Reading a nanobody interface through its mutations

The target is 3-hydroxyacyl-ACP dehydratase from a Cyclobacteriaceae bacterium: MTAIENLIPQRAPMIMIDDLVVASADKAVTKYRVKKNNVFLTDNGYFNESGLVENIAQTAAAQAGYMAHVNGISPAVGFIAAINALEVYDLPCVNSTVETTVTVTNRVFDVVIIEGTVEQNEKLLCRCKMKIFIKPG

The starting binder is a nanobody: QVQLQESGGGLVQAGGSLRLSCAASGNLLSINWIGWYRQAPGKEREFVAAINNLGITAYADSVKGRFTISRDNAKNTVYLQMNSLKPEDTAVYYCASESYDYWGQGTQVTVSS

Structure prediction before any mutation:
């Protein structure tokens, strides 16, 4: 698969994923190495809650971009409509790698409901549920 | 389509304040992140601050604590409040979408000593 910039609309410095490593109609997995110049990095060198949320959202965007690509259509534009049940157990440090899983649990009209988890070394760092509004292209 | 127009630039003495506005025409809600970028003569464009549709913000280290980005959805406008301005903040300031598909024309900020 091509560079992540072909799958998601975000550009530097707002890119929060490196690789889409698993993708299907209802699931995606990405990897991300936390960069030292990341805009969501705390002064103490941790990737904060806002960064984790954006990482999950961009994993969902990458899934949608991949599915659009394989179907030969233009990707739809999406944005976070709501974040629910956010639980953050730990924050990853700079230069470490996280693995993020997004599962699509429901689609209702222009809204996609996903569940996202961020893990590192098989330890759960964060989980949440998101509603993503998809603007028809 | 979204078109972005910056305003609020000008000449200000060091230590002073300015507020920049980024007025959008069209469907601002179709854009997750709106950001401010700046470019000084002979330098590359540099990220300043961004805000998403839920009000989550991000800032470059060079402006943290001095600049505040905000969003007024009723006015379809994003603001950059710039306090404690320094000569090194002198640049043309642009607002742009996260994809760079939408850019304003820029507004000049000049900070004199």
């Amino acid at each position: 698969m091509t560079a992540i910039e072909n799958l998601i609309p975000q550009r530097a410095p707002m890119i929060m994923i490196d690789d889409l490593v698993v993708a299907s109609a209802d699931k995606a997995v990405t990897k991300y190495r936390v960069k030292k110049n990341n805009v969501f990095l705390t002064d103490n060198g941790y990737f904060n809650e806002s960064g984790l949320v954006e990482n999950i959202a961009q994993t969902a965007a990458a899934q949608a971009g991949y599915m659009a690509h394989v179907n030969g259509i233009s990707p739809a534009v999406g944005f976070i409509a709501a974040i629910n049940a956010l639980e953050v157990y730990d924050l990853p440090c700079v230069n470490s790698t996280v693995e993020t899983t997004v599962t699509v649990t429901n689609r209702v009209f222009d809204v996609v409901i996903i569940e996202g988890t961020v893990e590192q070394n098989e330890k759960l760092l964060c989980r949440c549920k998101m509603k993503i509004f998809i603007k028809p292209g | 389509q979204v078109q972005l127009q910056e305003s609020g630039g000008g000449l200000v003495q060091a230590g002073g304040s300015l507020r920049l506005s980024c007025a959008a025409s069209g469907n601002l809600l179709s854009i997750n992140w709106i950001g401010w970028y700046r470019q000084a003569p002979g330098k590359e464009r540099e990220f300043v601050a961004a805000i998403n549709n839920l009000g989550i913000t991000a800032y470059a280290d060079s402006v943290k604590g001095r600049f505040t980005i905000s969003r007024d959805n009723a006015k379809n406008t994003v603001y950059l409040q710039m306090n404690s301005l320094k000569p090194e903040d002198t640049a043309v300031y642009y607002c742009a979408s996260e994809s760079y598909d939408y850019w304003g024309q820029g507004t000049q900020v000049t900070v004199s000593s």

Residues are numbered sequentially along each chain, not by an antibody scheme. All structures and binding outcomes here are computed predictions, and none comes from an assay.

The site includes the target's loop from P9 to M14, a second loop bearing V39 and F40, a helix carrying E54, and strand residues from V77 to I83. The binder's CDR3 lies along the first loop, CDR1 reaches the target's F79, K135 and E54, and CDR2 meets its I80, I83, V39 and F40. Each design is compared with the reference, the best design so far, which at first is the starting binder.

The binder is altered by L54S/Y100I, and its predicted grip on the target loosens. In the reference, L54 in CDR2 rests on the target's I80 and I83, while Y100 in CDR3 lies against target R11 and hydrogen-bonds to the A12 backbone. Serine offers less nonpolar surface and isoleucine has no hydroxyl. Either could matter, but the variant has no reliable pose to examine.

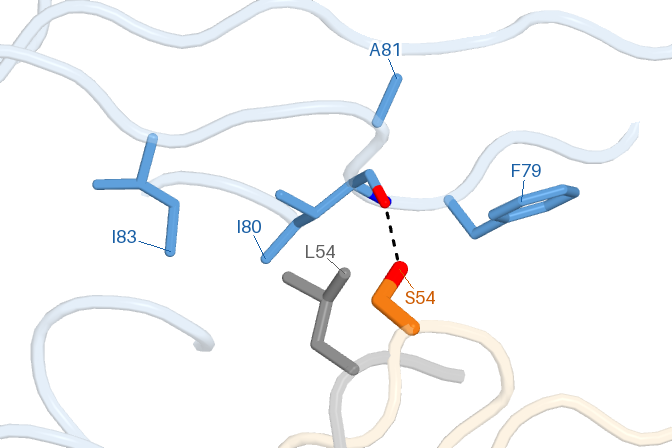
L54S beside target F79, I80, A81 and I83, with the old side chain gray, the new one orange and target residues blue. These views use one predicted model apiece and draw its polar contacts as dashes; the text goes by what most predictions agree on, which may be fewer bonds.

For binding to the target, S99Y is predicted to be detrimental. The small CDR3 serine sits against target P9. A tyrosine ring may be hard to accommodate in this version of the loop, although the model finds no convincing placement that would show why.

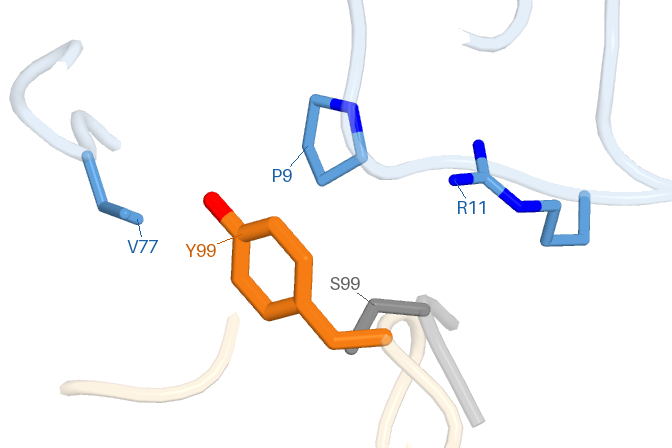
S99Y with target P9, R11 and V77.

The predicted affinity of L54K/E98L comes out far behind the reference. Lysine brings a charge to the nonpolar spot at target I80 and I83, and leucine gives up the hydrogen bond from CDR3's E98 to target Q10. The pose becomes uncertain, and the two costs cannot be separated.

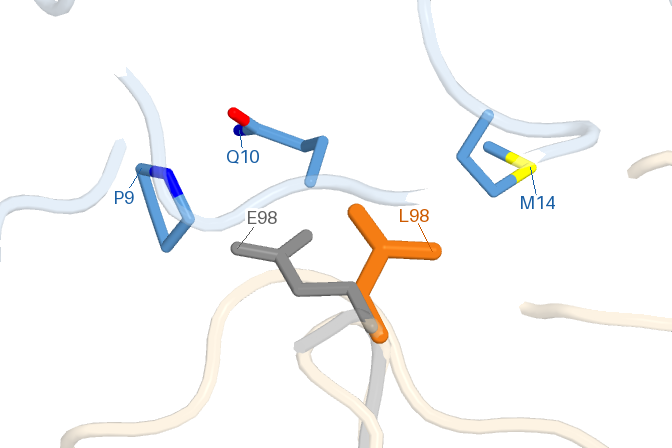
E98L, overlaid on the reference pose, with target P9, Q10 and M14.

Were the binder to take on S30G, the expected result would be essentially no change in binding. S30 in CDR1 leans on target K135, whereas glycine only grazes target V77. The serine's contact seems dispensable.

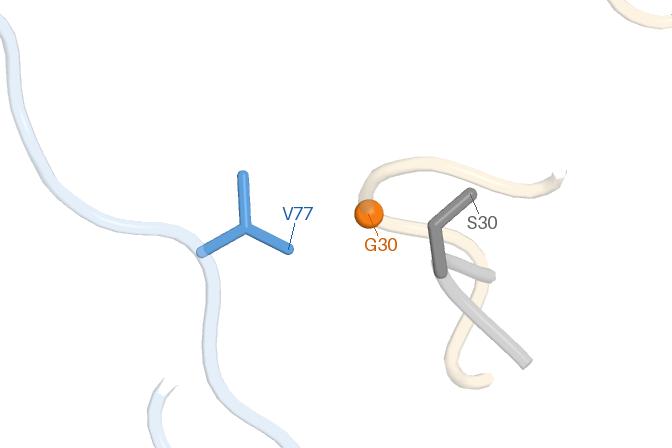
S30G near target V77, with the old binder overlaid on the new pose.

With L29R/S30Y, the modelled grip stays about as it was. Binder R29 brushes target F79 just as leucine does, and Y30 adds contact with F79 while keeping K135. More contact need not mean a better design, and the starting binder remains the reference.

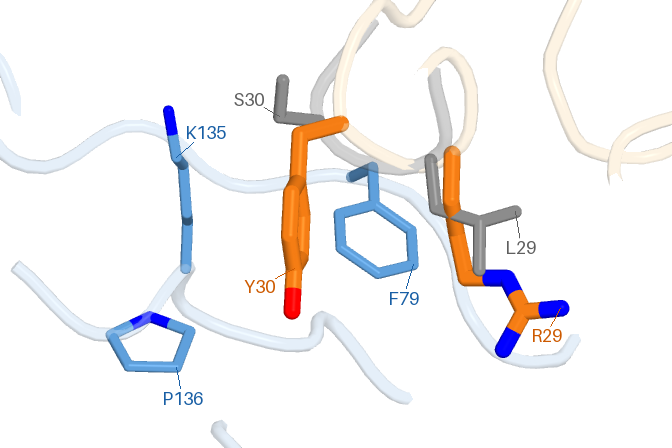
S30Y and L29R with target F79, K135 and P136.

For binding, L29F/E98F is predicted to be highly beneficial. In CDR1, F29 settles against target F79, which leucine hardly reaches. Binder F98 gives up the contacts with target Q10, keeps the backbone hydrogen bond to R11, and lies against P13 and M14. It also removes a negative charge from beside target E54. Elsewhere, the binder's framework Y37 gains a hydrogen bond to the target's A12 backbone and its Y100 meets P9, although its D61 now approaches the like-charged target D43.

Better nonpolar packing and less repulsion at position 98 plausibly explain the gain, but neither mutation is tested alone. This design becomes the reference.

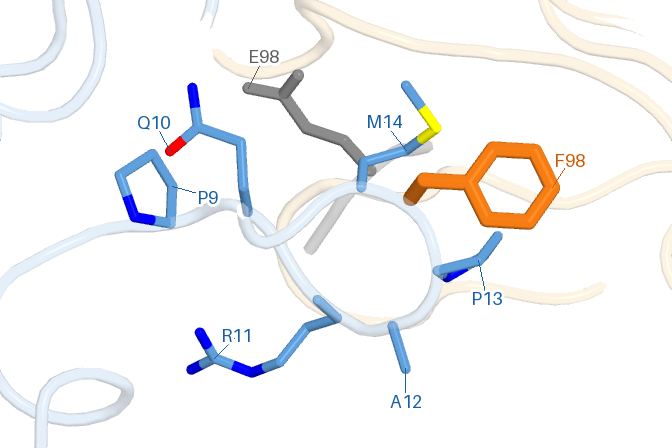
E98F with the target loop from P9 to M14.

The computed affinity of A58E comes out far behind, with no dependable pose. A58 in CDR2 is tucked against target V39 and F40. Glutamate is both longer and charged, so the likely lesson is that this snug, nonpolar spot cannot house it.

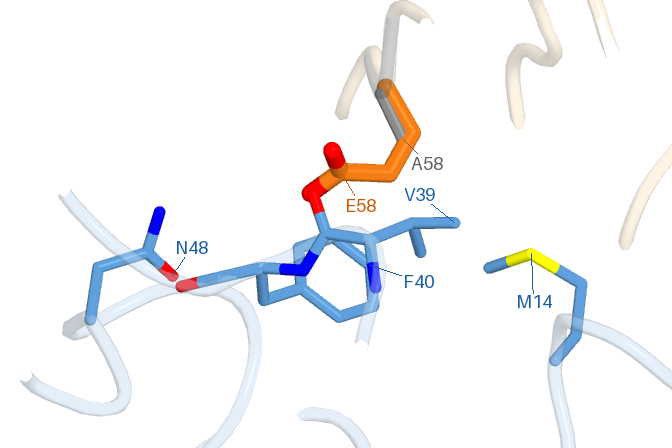
A58E, overlaid on the reference pose, with target M14, V39, F40 and N48.

Were the binder to take on N32R/N53D/F98W, the prediction would be a large loss of binding. N32 in CDR1 only skims the target around Q10 and F79, while N53 in CDR2 touches F79 and hydrogen-bonds to the I80 backbone. Aspartate cannot donate a hydrogen bond as asparagine can, and arginine and tryptophan add bulk. Without a credible pose, each remains a suspect.

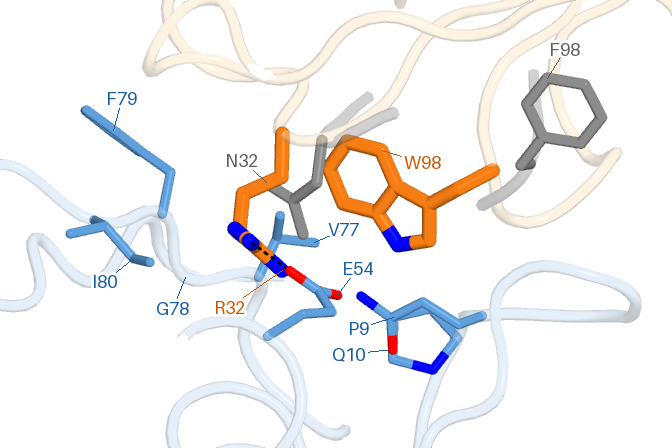
F98W and N32R with target P9, Q10, E54 and V77 to I80.

The binder is altered by L54P, and its predicted grip is much the same. Proline keeps contact with target I80 but not I83, and the neighboring binder N53 loses its hydrogen bond to the I80 backbone. Neither lost contact appears essential here.

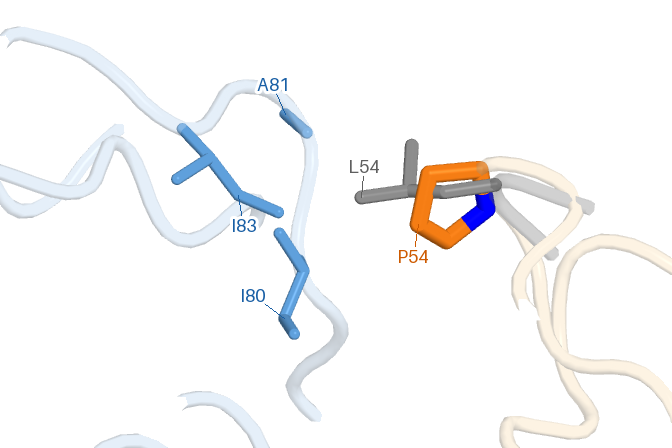
L54P with target I80, A81 and I83.

For binding, S99Y on the present reference is predicted to be beneficial. Serine touches only target P9, whereas tyrosine spreads over P9, Q10 and V77, and binder Y100 and D101 gain contact with target R11. The same mutation fares worse in the starting binder, so its value depends on context. Perhaps F98 seats the loop so that the ring has room. This design becomes the reference, carrying L29F/E98F/S99Y.

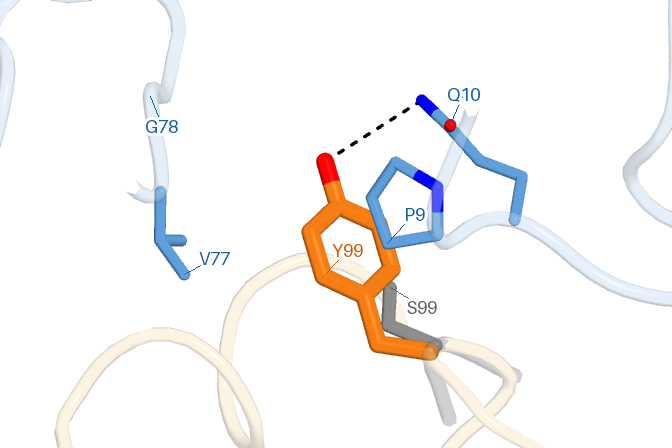
S99Y with target P9, Q10, V77 and G78.

The modelled affinity of L54D/T57S/Y59N, all in CDR2, comes out far behind. Binder D54 still meets target I80 but loses I83, and N53 loses its hydrogen bond. Positions 57 and 59 only graze the target's F40 and V39 beforehand. New contacts, including a salt bridge from binder K64 to target D43, do not compensate. Since proline loses the same contacts harmlessly, a charge against I80 is the likelier culprit, though the other two mutations may contribute.

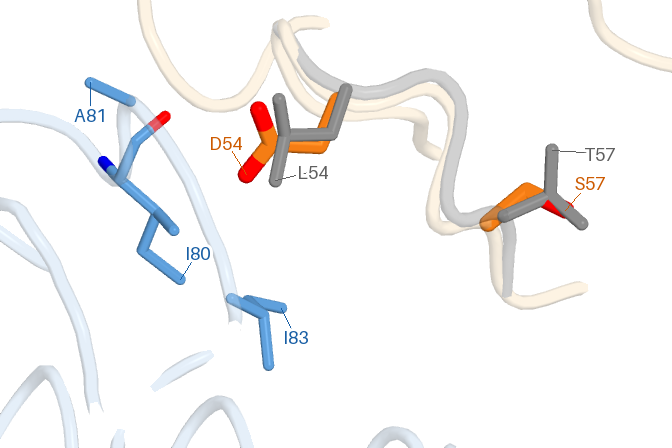
L54D and T57S with target I80, A81 and I83.

Were the binder to take on L54I, little change in binding would be expected. Isoleucine covers target I80 and I83 as leucine does, consistent with their similar size and chemistry. The binder's framework F47 loses contact with target M14 at no evident cost. The reference keeps leucine.

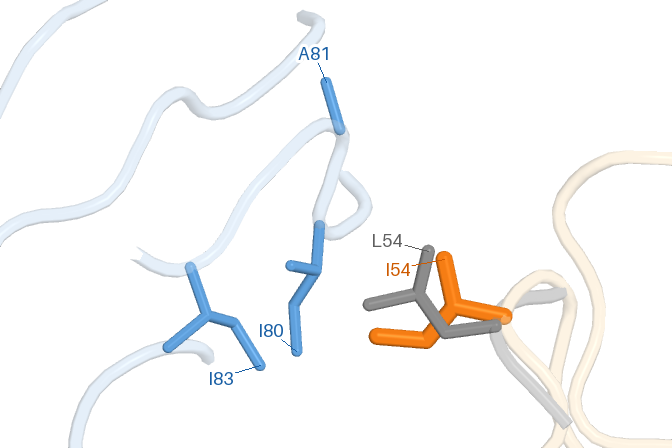
L54I with target I80, A81 and I83.

With A50F/L54F, the predicted grip loosens greatly and the binder has no settled position. A50 in CDR2 lies just within reach of target M14, so a ring there may crowd the interface. The second ring must fit where leucine meets target I80 and I83, and its share of the loss is unknown.

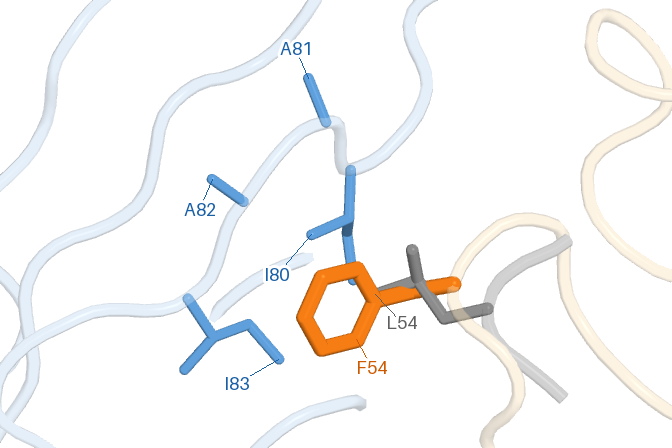
L54F with target I80, A81, A82 and I83.

For binding, W33K/Y99I is predicted to be severely detrimental, leaving no trustworthy pose. W33 in CDR1 lies against target M14 and F40 and hydrogen-bonds to target E54. Lysine could in principle pair with that glutamate, but it cannot supply the broad face of a tryptophan. Isoleucine also removes the ring spanning target P9, Q10 and V77, so both losses probably count.

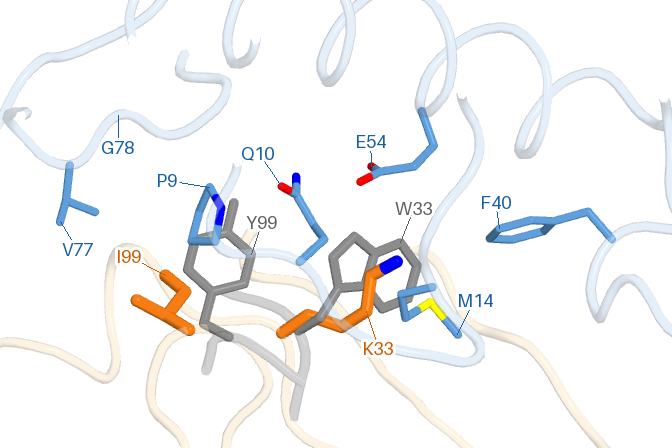
Y99I and W33K, overlaid on the reference pose, with target P9, Q10, M14, F40, E54 and V77.

The computed affinity of N32D/A50W/N53V comes out far behind, again without a clear pose. Aspartate puts a charge near target F79, and valine has no side-chain group to bond with the target's I80 backbone. Both designs with a ring at binder position 50 do badly, which suggests crowding near target M14 without proving it.

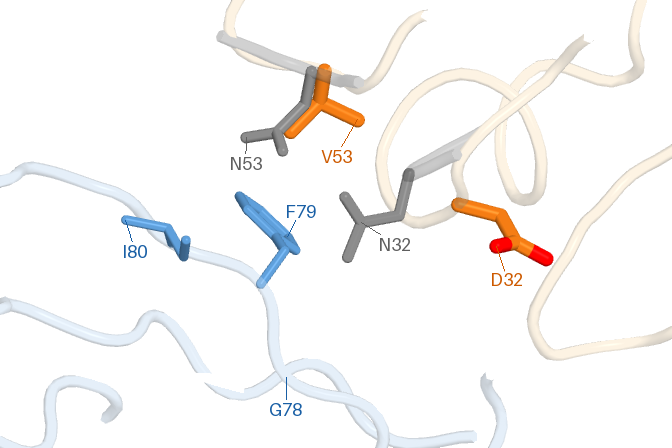
N53V and N32D, overlaid on the reference pose, with target G78, F79 and I80.

Were the binder to take on F29H/F98I/Y100R, a large loss of binding would be expected. F29 has no stable contact in this reference, and histidine merely brushes target F79. Binder I98 meets target Q10 and M14 but loses P13 and the backbone bond to R11. Binder R100 trades its hold on target P9 and R11 for a hydrogen bond to the A12 backbone, which binder Y37 no longer makes. CDR3 appears to sit differently along the target loop.

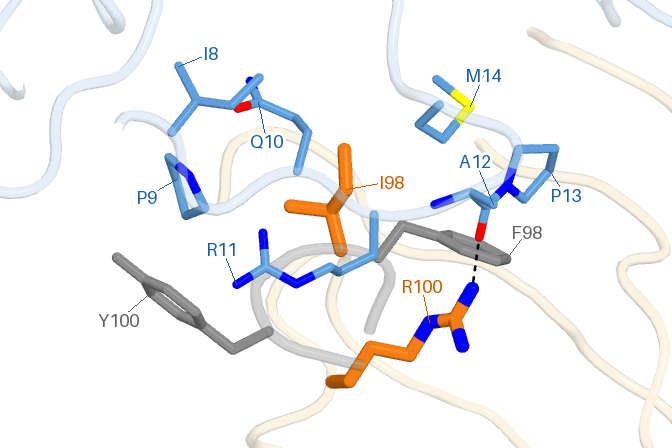
F98I and Y100R with target residues I8 to M14.

The binder is altered by L28I/L54Y/Y100R, and its modelled grip is roughly unchanged. Position 28 in CDR1 makes no lasting contact either way. Binder Y54 extends across target I80 to I83, so a ring can fit there, which points toward A50F in the earlier A50F/L54F loss. With F98 present, R100 keeps the packing and backbone bond to target P9, losing R11. That makes F98I the stronger suspect in the preceding design. The reference stands.

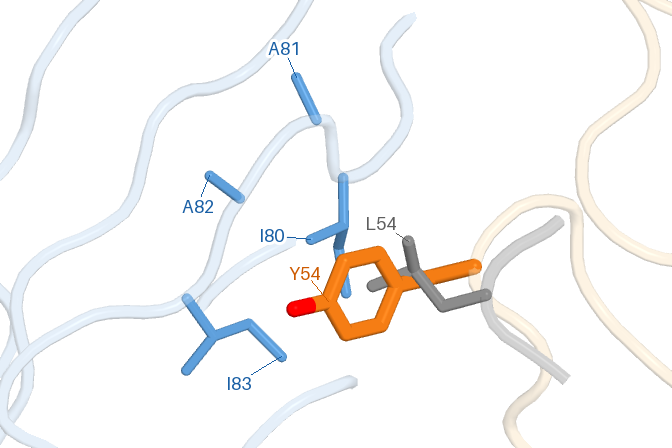
L54Y with target I80, A81, A82 and I83.

For binding, N32Q/L54I/D101G is predicted to be beneficial. The longer Q32 rests on target F79, which asparagine scarcely touches, and binder F29 regains contact with the same ring. I54 keeps target I80 and I83, while G101 in CDR3 largely withdraws from target R11. Because L54I alone is neutral, the gain probably comes from better coverage of F79, a more flexible CDR3, or the combination. This design becomes the reference.

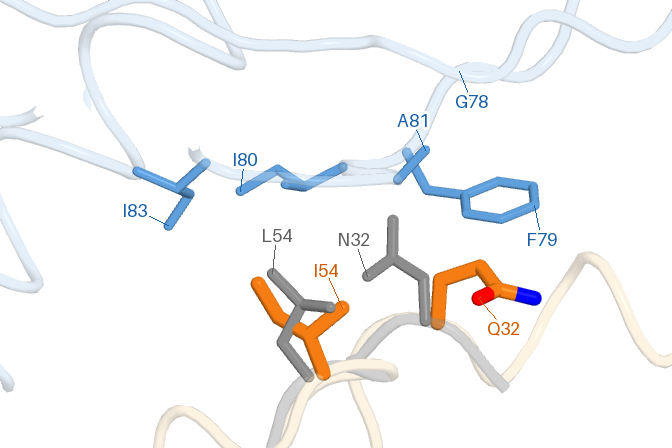
L54I and N32Q with target G78, F79, I80, A81 and I83.

The best design overall therefore carries L29F/N32Q/L54I/E98F/S99Y/D101G. It has a confidently modelled interface and is predicted to bind far better than the start: QVQLQESGGGLVQAGGSLRLSCAASGNLFSIQWIGWYRQAPGKEREFVAAINNIGITAYADSVKGRFTISRDNAKNTVYLQMNSLKPEDTAVYYCASFYYGYWGQGTQVTVSS

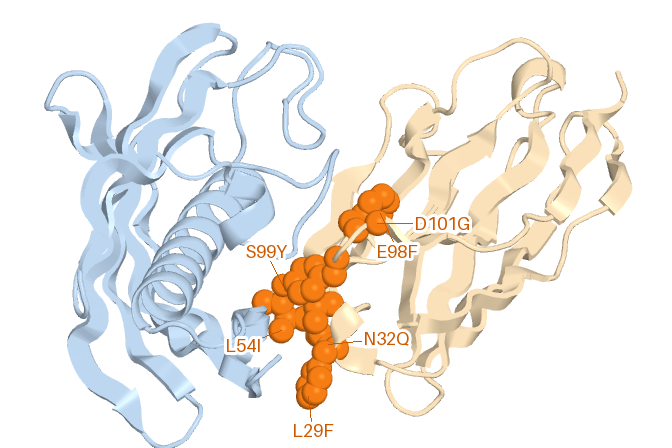
The final complex, with the target pale blue, the binder pale orange and side chains that differ from the start as orange spheres.

The predictions favor a binder that follows the target's P9 to M14 loop with backbone hydrogen bonds and aromatic side chains. Phenylalanine at binder position 98 covers target P13 and M14, and in that setting tyrosine at 99 covers P9, Q10 and V77 and bonds to the G78 backbone. Position 100 holds target P9 with tyrosine or, in one combination, arginine. Binder W33 bridges target M14, F40 and E54, while F29 and Q32 cover target F79. Binder Y37 and N53 bond to the target backbone at A12 and I80, and F47 rests on target P13 and V39.

In CDR2, the predictions favor alanine at 58 and an uncharged residue with nonpolar surface at 54, while position 30 in CDR1 is permissive. The clearest thing to avoid is glutamate at 58. Evidence from combined mutations also argues against charge at 54, rings at 50, an acid at 98 near target E54, and replacing W33 or F98.